Edits to a nanobody against a cyanobacterial PIN domain protein

The target was a PIN domain-containing protein from Cyanobacteriota.

Target sequence: MKVVLDTNIFISGWLWDGRPDQILKLGEIGEINVCASEELLTELAITLSQKKFKLKLQSWGFEVHNLMDGIRNSVEIYSIPKRYFPELRDPNDGIILATAIASQADYIITGDRDLLTLENYENIPILTAIDFLNIYFPGI

Starting nanobody, numbered sequentially along the chain: QVQLQESGGGLVQPGGSLRLSCAASGDISGYNSLGWYRQSPGKQRELVATIFSNGGAYHVYSVKGRFTISRENAKNAWYLQMNSLKPEDTGVYYCHASPFFGVGSWGQGTQVTVSS

Structure prediction before any mutation:
């Protein structure tokens, strides 16, 4: 099962307790295949370099590049074209949709209300982390 | 990162039981996942079970219903109760603790041998 996670799912699963960390662990153990793109990973690295997150990493003895190396070793990376999305109001959401199409993902997992309102894109369902886990991994 | 030490391995007959323990050198209450892996001869290390900070557990299909992972945060420890053991469960069992995705610490391993 291929999934694309928006960057806030990585950040939440990484930094805080909750359902996003369970999704990332399922990806690490291979029960789901987490798909990304270089553009998505670049956005994630920029966000993690903010002082708040950087200081939290350093309190555990790690730098941002250590975390990004771990993520790269745990995801499948796809090349995306930038011109896929005439339907989007906000081109910043286009990276997630482009990654999902390029990877032929089965699901997009996000907390973004604008993406969730679409319900699906080109037959790729868009779900919250909670809804995905309740459907496919009940009991976690 | 914490240091981990497994115990409770040994030789057991098919159908028998063992309880593995992992002791951590520091506080694991904030760790998002704690796990058990195993490595059979000539094979790669594979997941057996993991337990999340919310107490939810995941067991791989081959051990589901026979093995139970649990955690005891007050003792910085977690456990694998192994029941109805089979020869194919033979291997070196490793504990693993992960504070976040892609990073973690491994134990030294404890041998489990299931044979008549």
């Amino acid at each position: 099962m291929k999934v694309v996670l928006d960057t806030n799912i990585f950040i939440s699963g990484w930094l805080w307790d909750g359902r996003p960390d369970q999704i990332l662990k399922l990806g690490e153990i291979g029960e789901i295949n987490v798909c990304a793109s270089e553009e998505l990973l670049t956005e994630l690295a920029i966000t993690l370099s903010q002082k708040k997150f950087k200081l939290k990493l350093q309190s555990w003895g790690f730098e941002v590049h250590n975390l990004m190396d771990g993520i790269r070793n745990s995801v499948e990376i796809y090349s995306i074209p930038k011109r896929y999305f005439p339907e989007l109001r906000d081109p910043n959401d286009g990276i997630i949709l482009a990654t999902a199409i390029a990877s032929q993902a089965d699901y997009i997992i996000t907390g973004d209300r604008d993406l969730l309102t679409l319900e699906n894109y080109e037959n790729i369902p868009i779900l919250t982390a909670i809804d995905f886990l309740n459907i496919y991994f009940p009991g976690i | 990162q914490v240091q981990l030490q497994e115990s409770g391995g040994g030789l057991v007959q098919p159908g028998g039981s063992l309880r593995l323990s992992c002791a951590a050198s520091g506080d694991i209450s904030g760790y998002n996942s704690l796990g058990w892996y195993r490595q059979s001869p000539g094979k790669q290390r594979e997941l057996v079970a993991t337990i999340f900070s919310n107490g939810g557990a995941y067991h791989v299909y081959s051990v589901k219903g026979r093995f139970t992972i649990s955690r005891e945060n007050a003792k910085n420890a977690w456990y694998l109760q192994m029941n109805s053991l089979k020869p194919e469960d033979t291997g070196v069992y490793y504990c693993h603790a992960s504070p976040f995705f892609g990073v973690g610490s491994w134990g030294q391993g404890t041998q489990v041998t299931v044979s008549s």

All structures and binding outcomes here were predicted by computation, and none was measured in an assay.

The first variant carried G30N, at a CDR1 glycine that made no steady contact with the target. It ranked lower than the starting design, which remained the incumbent. No reliable binding pose emerged, and the contacts did not explain the decline.

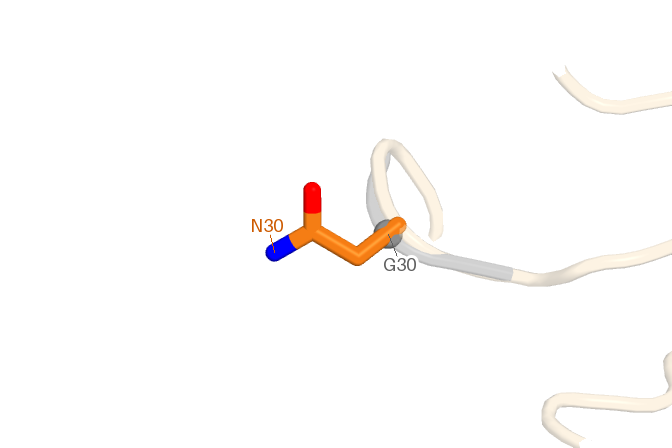
G30N overlaid on the earlier pose, with no target residue near enough to draw; close-ups show old side chains in gray, new ones in orange and target residues in blue. Dashes in these pictures mark polar contacts in a single prediction; the text goes by what most predictions agree on, which may be fewer bonds.

Y58F removed the hydroxyl from a CDR2 tyrosine that lay against the target's Ile29 and Glu31 and hydrogen-bonded to the glutamate. The edit was predicted to impair binding, and the complex could not be modelled with confidence. Since phenylalanine retains the ring, the likely cause was loss of the hydroxyl's bond to Glu31.

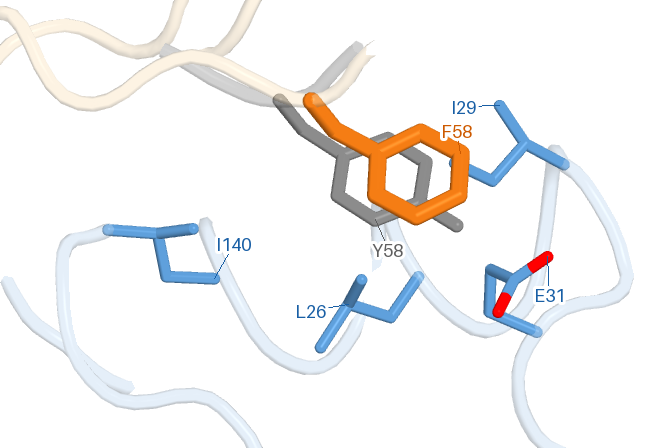
Y58F beside target residues Leu26, Ile29, Glu31 and Ile140.

S33Y enlarged a CDR1 serine that rested against the target's Lys25. The modelled interface improved, and this variant became the incumbent. Tyr33 packed against both Asp21 and Lys25 and hydrogen-bonded to the backbone of Asp21. Elsewhere, the binder's Tyr37 gained a bond to the target's Glu28, and its Val103 met Asn66. Tyrosine probably suited this helical surface because its ring could cover the hydrocarbon stem of the lysine while its hydroxyl reached the main chain.

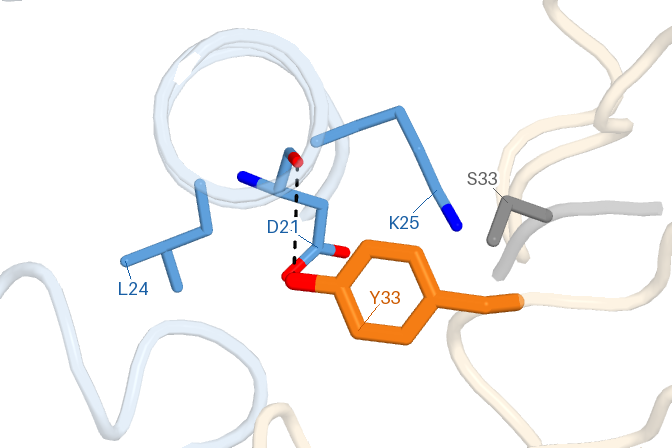
S33Y with target residues Asp21, Leu24 and Lys25.

Y33L, T50S and S53Q came together. Tyr33 held the target's Asp21 and Lys25, Thr50 in CDR2 also touched Lys25, and Ser53 grazed Asp21. The variant ranked far lower and gave no dependable pose. Leucine could not supply the tyrosine's hydrogen bond, and serine offered less packing surface than threonine, but the individual effects could not be separated.

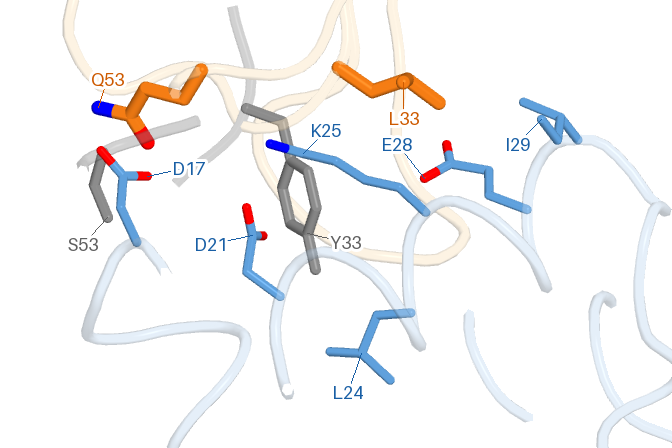
Y33L and S53Q near target residues Asp17, Asp21 and Lys25.

F100P replaced a CDR3 phenylalanine that contacted the target's Trp14, Leu57, Trp60 and Leu67. Binding was predicted to improve, and the edit was carried forward. The pose shifted, leaving Pro100 against Trp14 and Leu24, with a hydrogen bond from Trp14 to its backbone. The binder's Gln1 lost its hold on the target's Trp60, Gly61 and Phe62. In exchange, CDR1 engaged: Ser29 met Trp60, Tyr31 met Phe62, and Asn32 bonded to the backbone of Gly13. A compact, rigid proline may have shaped the loop so that the nanobody seated better.

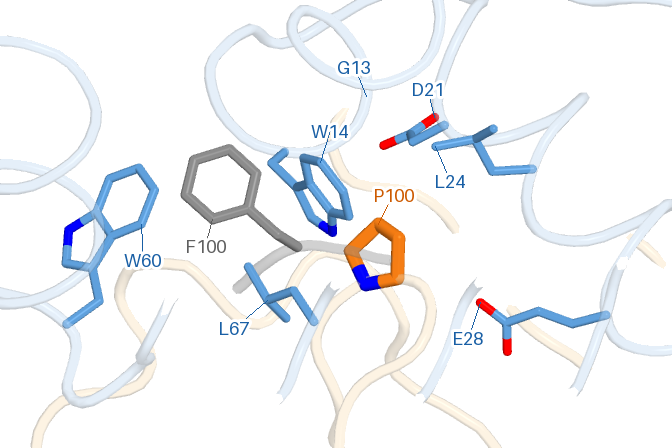
F100P among target residues Trp14, Leu24, Trp60 and Leu67.

The next variant combined Y33S, P99L and P100F. Tyr33 was now bonded to the backbone at both Asp21 and Lys25 of the target, Pro99 lay on Phe62, and Pro100 on Trp14 and Leu24. The modelled interface deteriorated sharply. Ser33 only brushed Lys25, and Phe100 touched Trp14 and Leu67 without the backbone bond. Leu99 reached Trp60 as well as Phe62, but CDR1 lost its contacts with that pair. Undoing both earlier gains probably accounted for much of the decline, leaving the leucine's own effect unknown.

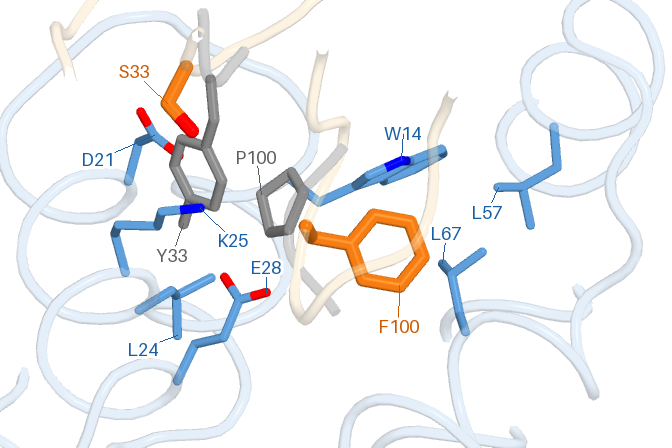
P100F and Y33S with target residues Trp14, Asp21, Leu24 and Lys25.

P100Q put a flexible, polar side chain in place of the proline lodged against the target's Trp14 and Leu24. This variant ranked far below the incumbent, with no convincing pose. Glutamine presumably matched those nonpolar neighbours poorly, and it could not restrain the loop as proline did.

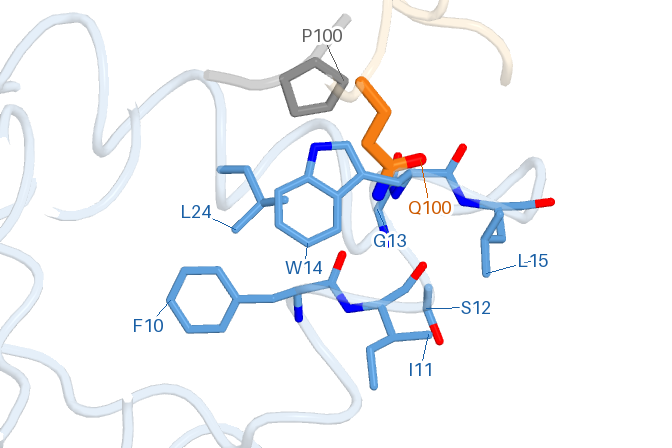
P100Q overlaid on the earlier pose, near target residues Phe10, Trp14 and Leu24.

S53R, G56A and Y58P all altered CDR2. Ser53 hydrogen-bonded to the target's Asp17 and Asp21, and Gly56 skimmed Gln22 and Ile140. Tyr58 covered Leu26, Ile29, Glu31 and Ile140 while bonding to the glutamate. The combination was predicted to impair binding severely, and its placement was uncertain. Proline would have removed both the ring and the hydroxyl of Tyr58 and might have distorted the strand, although the other edits could also have contributed.

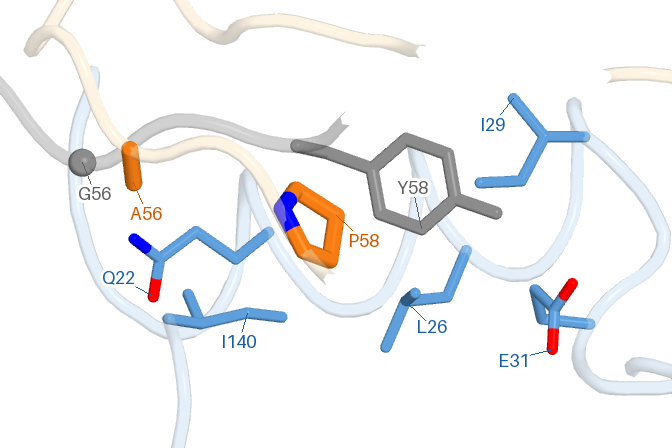
Y58P and G56A near target residues Gln22, Ile29, Glu31 and Ile140.

S53L, P99T and F101W followed. Ser53 bonded to the target's Asp17 and Asp21, and Pro99 touched Phe62. Phe101, in CDR3, sat among Phe10, Leu24, Glu28, Gly70, Ile71 and Ser74, with its backbone bonded to Glu28. The variant ranked much lower. Trp101 kept those contacts and added Gly27, and Thr99 still touched Phe62, but Leu53 lay against Asp17 without hydrogen bonds. The binder's Ser29 and Phe52 also lost contact with Trp60 and Asp21, respectively. Setting a hydrocarbon beside carboxylates was one plausible cost, though no edit was isolated.

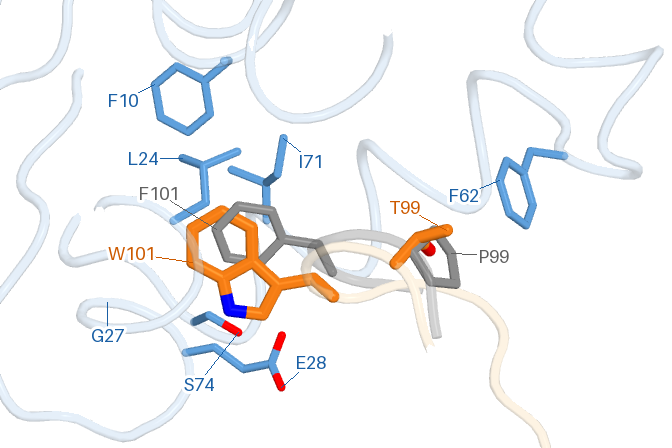
F101W and P99T with target residues Phe10, Leu24, Glu28, Phe62 and Ile71.

N54D, P99R and G102E introduced charges. Asn54 in CDR2 hydrogen-bonded to the target's Gln22, while in CDR3 Pro99 contacted Phe62 and Gly102 lay at the fringe of Leu67. The variant ranked higher, and all three edits passed into the new incumbent. Asp54 preserved the bond to Gln22, Glu102 packed against Phe62, and Arg99 lay on Trp60 while bonding to the backbone of Trp14. The binder's Tyr58 gained Phe137, whereas Ser29, Tyr31 and Asn32 lost their links to Trp60, Phe62 and Gly13. Arginine can lie along an aromatic ring and donate hydrogen bonds at once, which may have helped, but the gain belonged to the set.

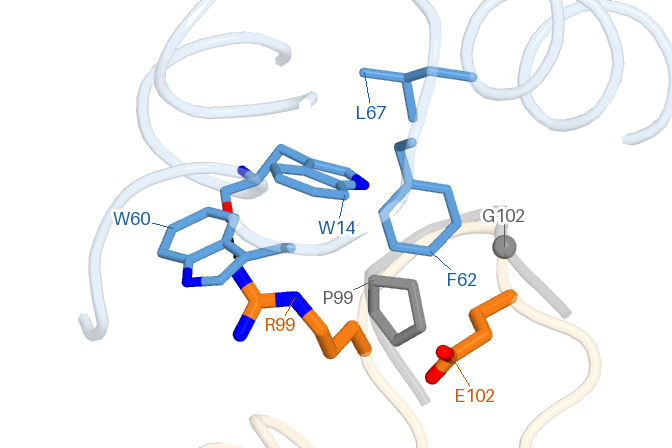
P99R and G102E beside target residues Trp14, Trp60, Phe62 and Leu67.

G30K, L34A and G56S changed two CDR1 residues with no lasting target contact and a CDR2 glycine that just reached the target's Ile140. The modelled interface improved, and this variant took over as incumbent. Lys30 packed against Trp60, Ser56 hydrogen-bonded to Gln22, and Ala34 stayed out of contact. The binder's Asn32 recovered its bond to the Gly13 backbone, while Tyr58 lost Phe137. Side chains at the former glycines probably extended the interface, though their shares were unresolved. Position 30 could evidently accept something larger than glycine in this setting.

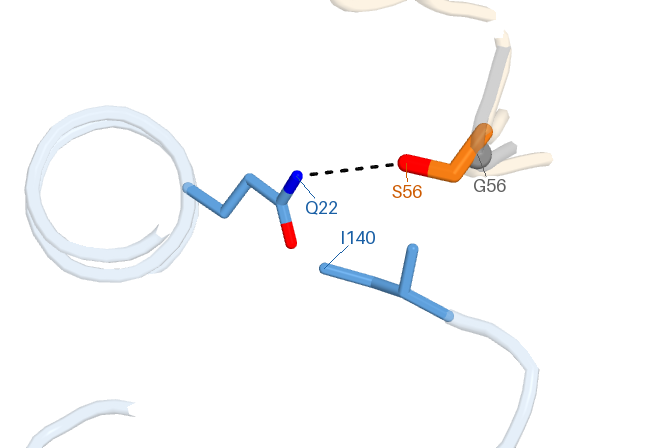
G56S with target residues Gln22 and Ile140.

N32Y, T50N and D54S were then tried together. Asn32 bonded to the target's Asp21 and the backbone of Gly13, Thr50 packed against Lys25, and Asp54 bonded to Gln22. A large loss of binding was predicted, and no pose could be trusted. Tyrosine may have been too bulky for the asparagine's polar niche, and serine too short to reach Gln22, but neither explanation was tested alone.

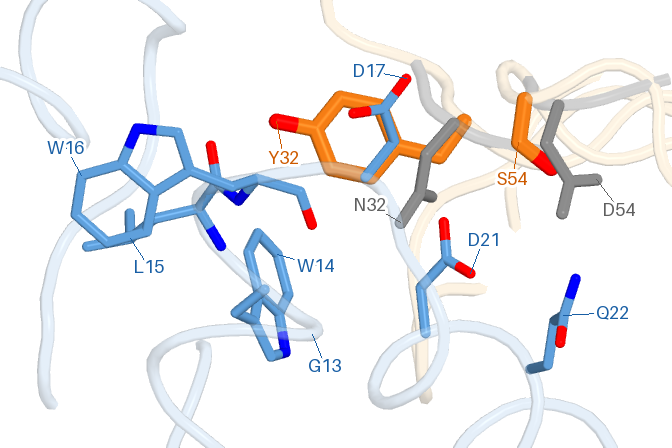
N32Y and D54S near target residues Gly13, Asp17, Asp21 and Gln22.

F101A removed the ring that nestled among the target's Phe10, Leu24, Glu28, Gly70, Ile71 and Ser74. The variant fell far down the ranking and lacked a credible pose. A methyl group could hardly fill this largely nonpolar pocket, which suggested that the ring was a principal anchor.

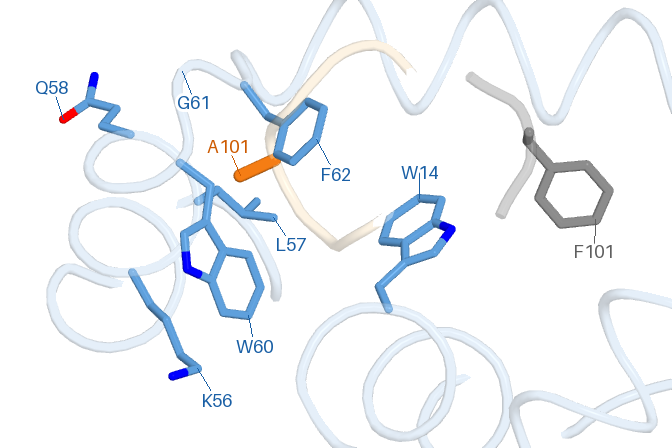
F101A overlaid on the earlier pose, with target residues including Trp14, Trp60 and Phe62.

R99T shortened the side chain that now spanned the target's Trp60 and Phe62 and bonded to the backbone of Trp14. The modelled interface deteriorated greatly. Thr99 kept no steady contact, the pose moved, and the binder's Ser53 no longer packed against Asp17. Threonine apparently lacked the reach for either of the arginine's roles, so this single edit supported the importance of Arg99 in the incumbent.

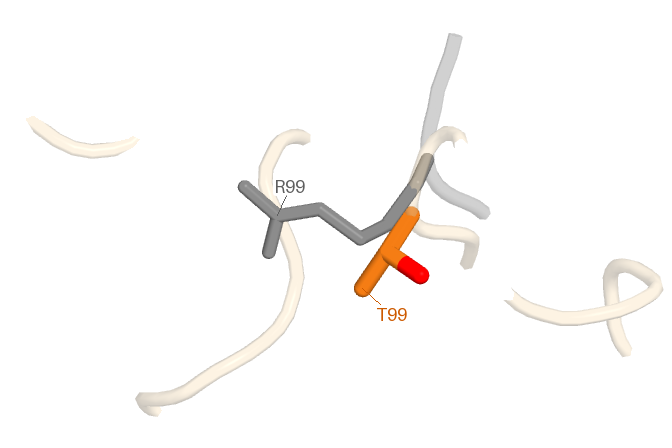
R99T with the earlier binder overlaid on the new pose and no target residue near enough to draw.

Another variant joined D54N, Y58T and R99G. Asp54 bonded to the target's Gln22, Tyr58 held Glu31 and its nonpolar neighbours, and Arg99 engaged Trp14, Trp60 and Phe62. It ranked far lower, without a well-defined pose. Asparagine had already bonded to Gln22 in earlier designs, so the removal of the tyrosine and arginine side chains was the likelier cause.

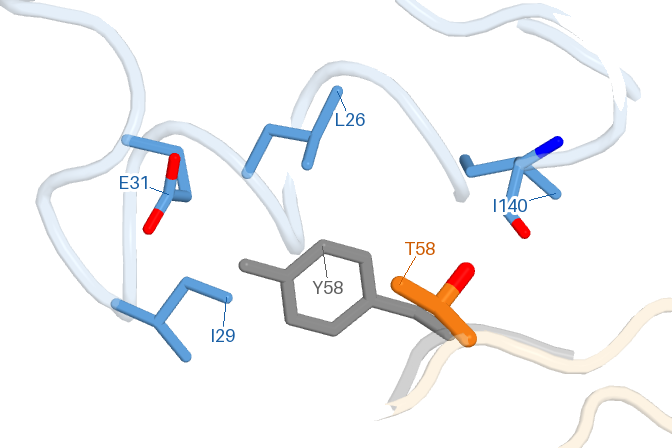
Y58T overlaid on the earlier pose, beside target residues Leu26, Ile29, Glu31 and Ile140.

P100F, this time alone, restored the starting residue where proline touched the target's Trp14 and Leu24. It was predicted to impair binding heavily. Phe100 retained those neighbours and added Lys25 and Glu28, but the binder's Asn32 parted from Asp21, and the backbone of Phe101 lost its bond to Glu28. The larger residue probably displaced the surrounding loops, buying extra contact at the expense of well-placed hydrogen bonds.

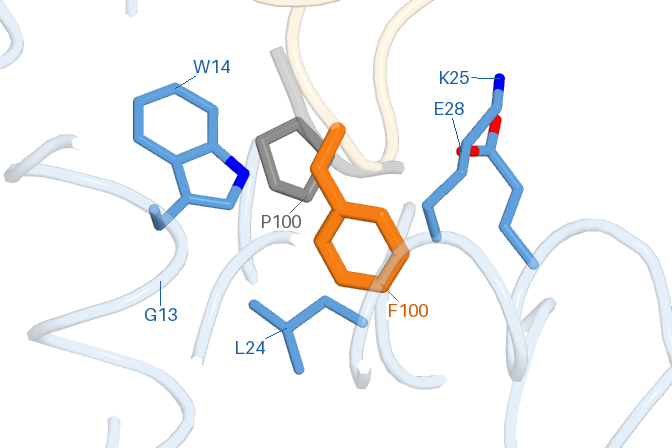
P100F among target residues Trp14, Leu24, Lys25 and Glu28.

F101Y added a hydroxyl to the ring in the pocket lined by the target's Phe10, Leu24 and Ile71. The ranking was essentially unchanged, and the incumbent was retained. Tyr101 kept the phenylalanine's contacts, including the backbone bond to Glu28, and also touched Leu67. The hydroxyl formed no new bond, so the shared ring seemed to do the work.

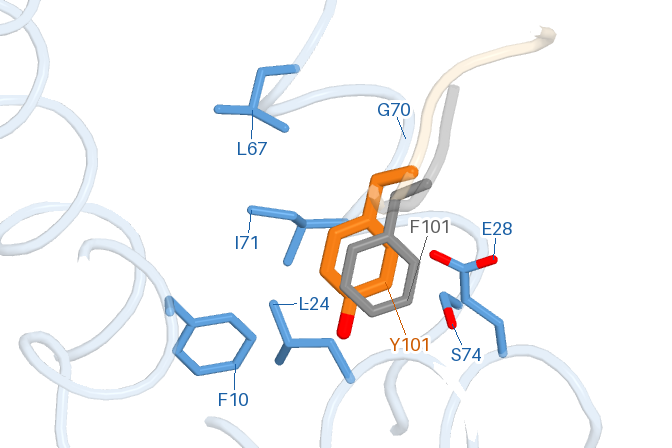
F101Y with target residues Phe10, Leu24, Glu28, Leu67 and Ile71.

F52W, D54S and Y58R reworked CDR2. Phe52 packed against the target's Gln22, Lys25 and Ile140, Asp54 bonded to Gln22, and Tyr58 lay across Leu26, Ile29, Glu31 and Ile140. The variant ranked far lower, and its pose remained unresolved. Arginine might in principle have paired with Glu31, but it may have replaced the tyrosine's packing poorly. Crowding by tryptophan or a lost bond at position 54 was also possible.

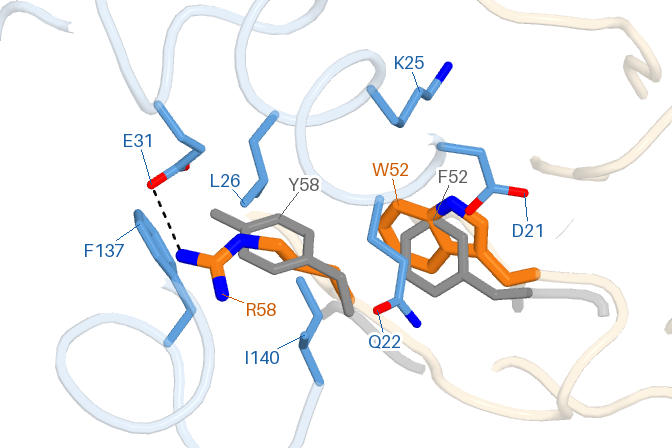
Y58R and F52W near target residues Gln22, Lys25, Glu31 and Ile140.

The best design overall was the incumbent carrying G30K, S33Y, L34A, N54D, G56S, P99R, F100P and G102E. It ranked far higher than the starting nanobody, and its interface was predicted with confidence.

Final sequence: QVQLQESGGGLVQPGGSLRLSCAASGDISKYNYAGWYRQSPGKQRELVATIFSDGSAYHVYSVKGRFTISRENAKNAWYLQMNSLKPEDTGVYYCHASRPFEVGSWGQGTQVTVSS

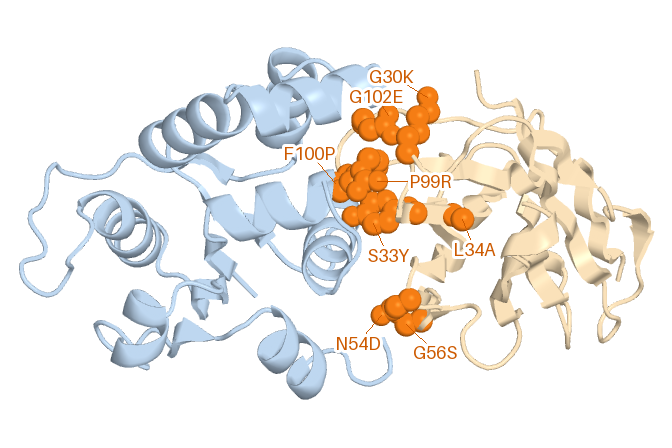
The final complex, with the target in pale blue, the binder in pale orange and side chains that differ from the start as orange spheres.

Against this target, the predictions favored a CDR3 with three complementary residues. Position 101 needed an aromatic ring, phenylalanine or tyrosine, for the pocket around the target's Phe10, Leu24 and Ile71. Position 100 did best with a compact proline against Trp14 and Leu24, and position 99 with a long arginine reaching Trp60, Phe62 and the Trp14 backbone. Outside CDR3, they favored tyrosine at 33, along the target's Asp21 and Lys25, and at 58, bonded to Glu31.

Around these anchors, the preferred design kept small polar residues at 32, 53, 54 and 56 for hydrogen bonds to the target's Gly13, Asp17, Asp21 and Gln22. Its Thr50 and Phe52 lay against Lys25, its Lys30 on Trp60 and its Glu102 on Phe62, although none of these surrounding residues was tested alone. The predictions argued against stripping the ring from 101, shortening 99 to threonine, removing the hydroxyl at 58, or putting phenylalanine or glutamine at 100, and they gave no reward for added bulk that cost existing hydrogen bonds.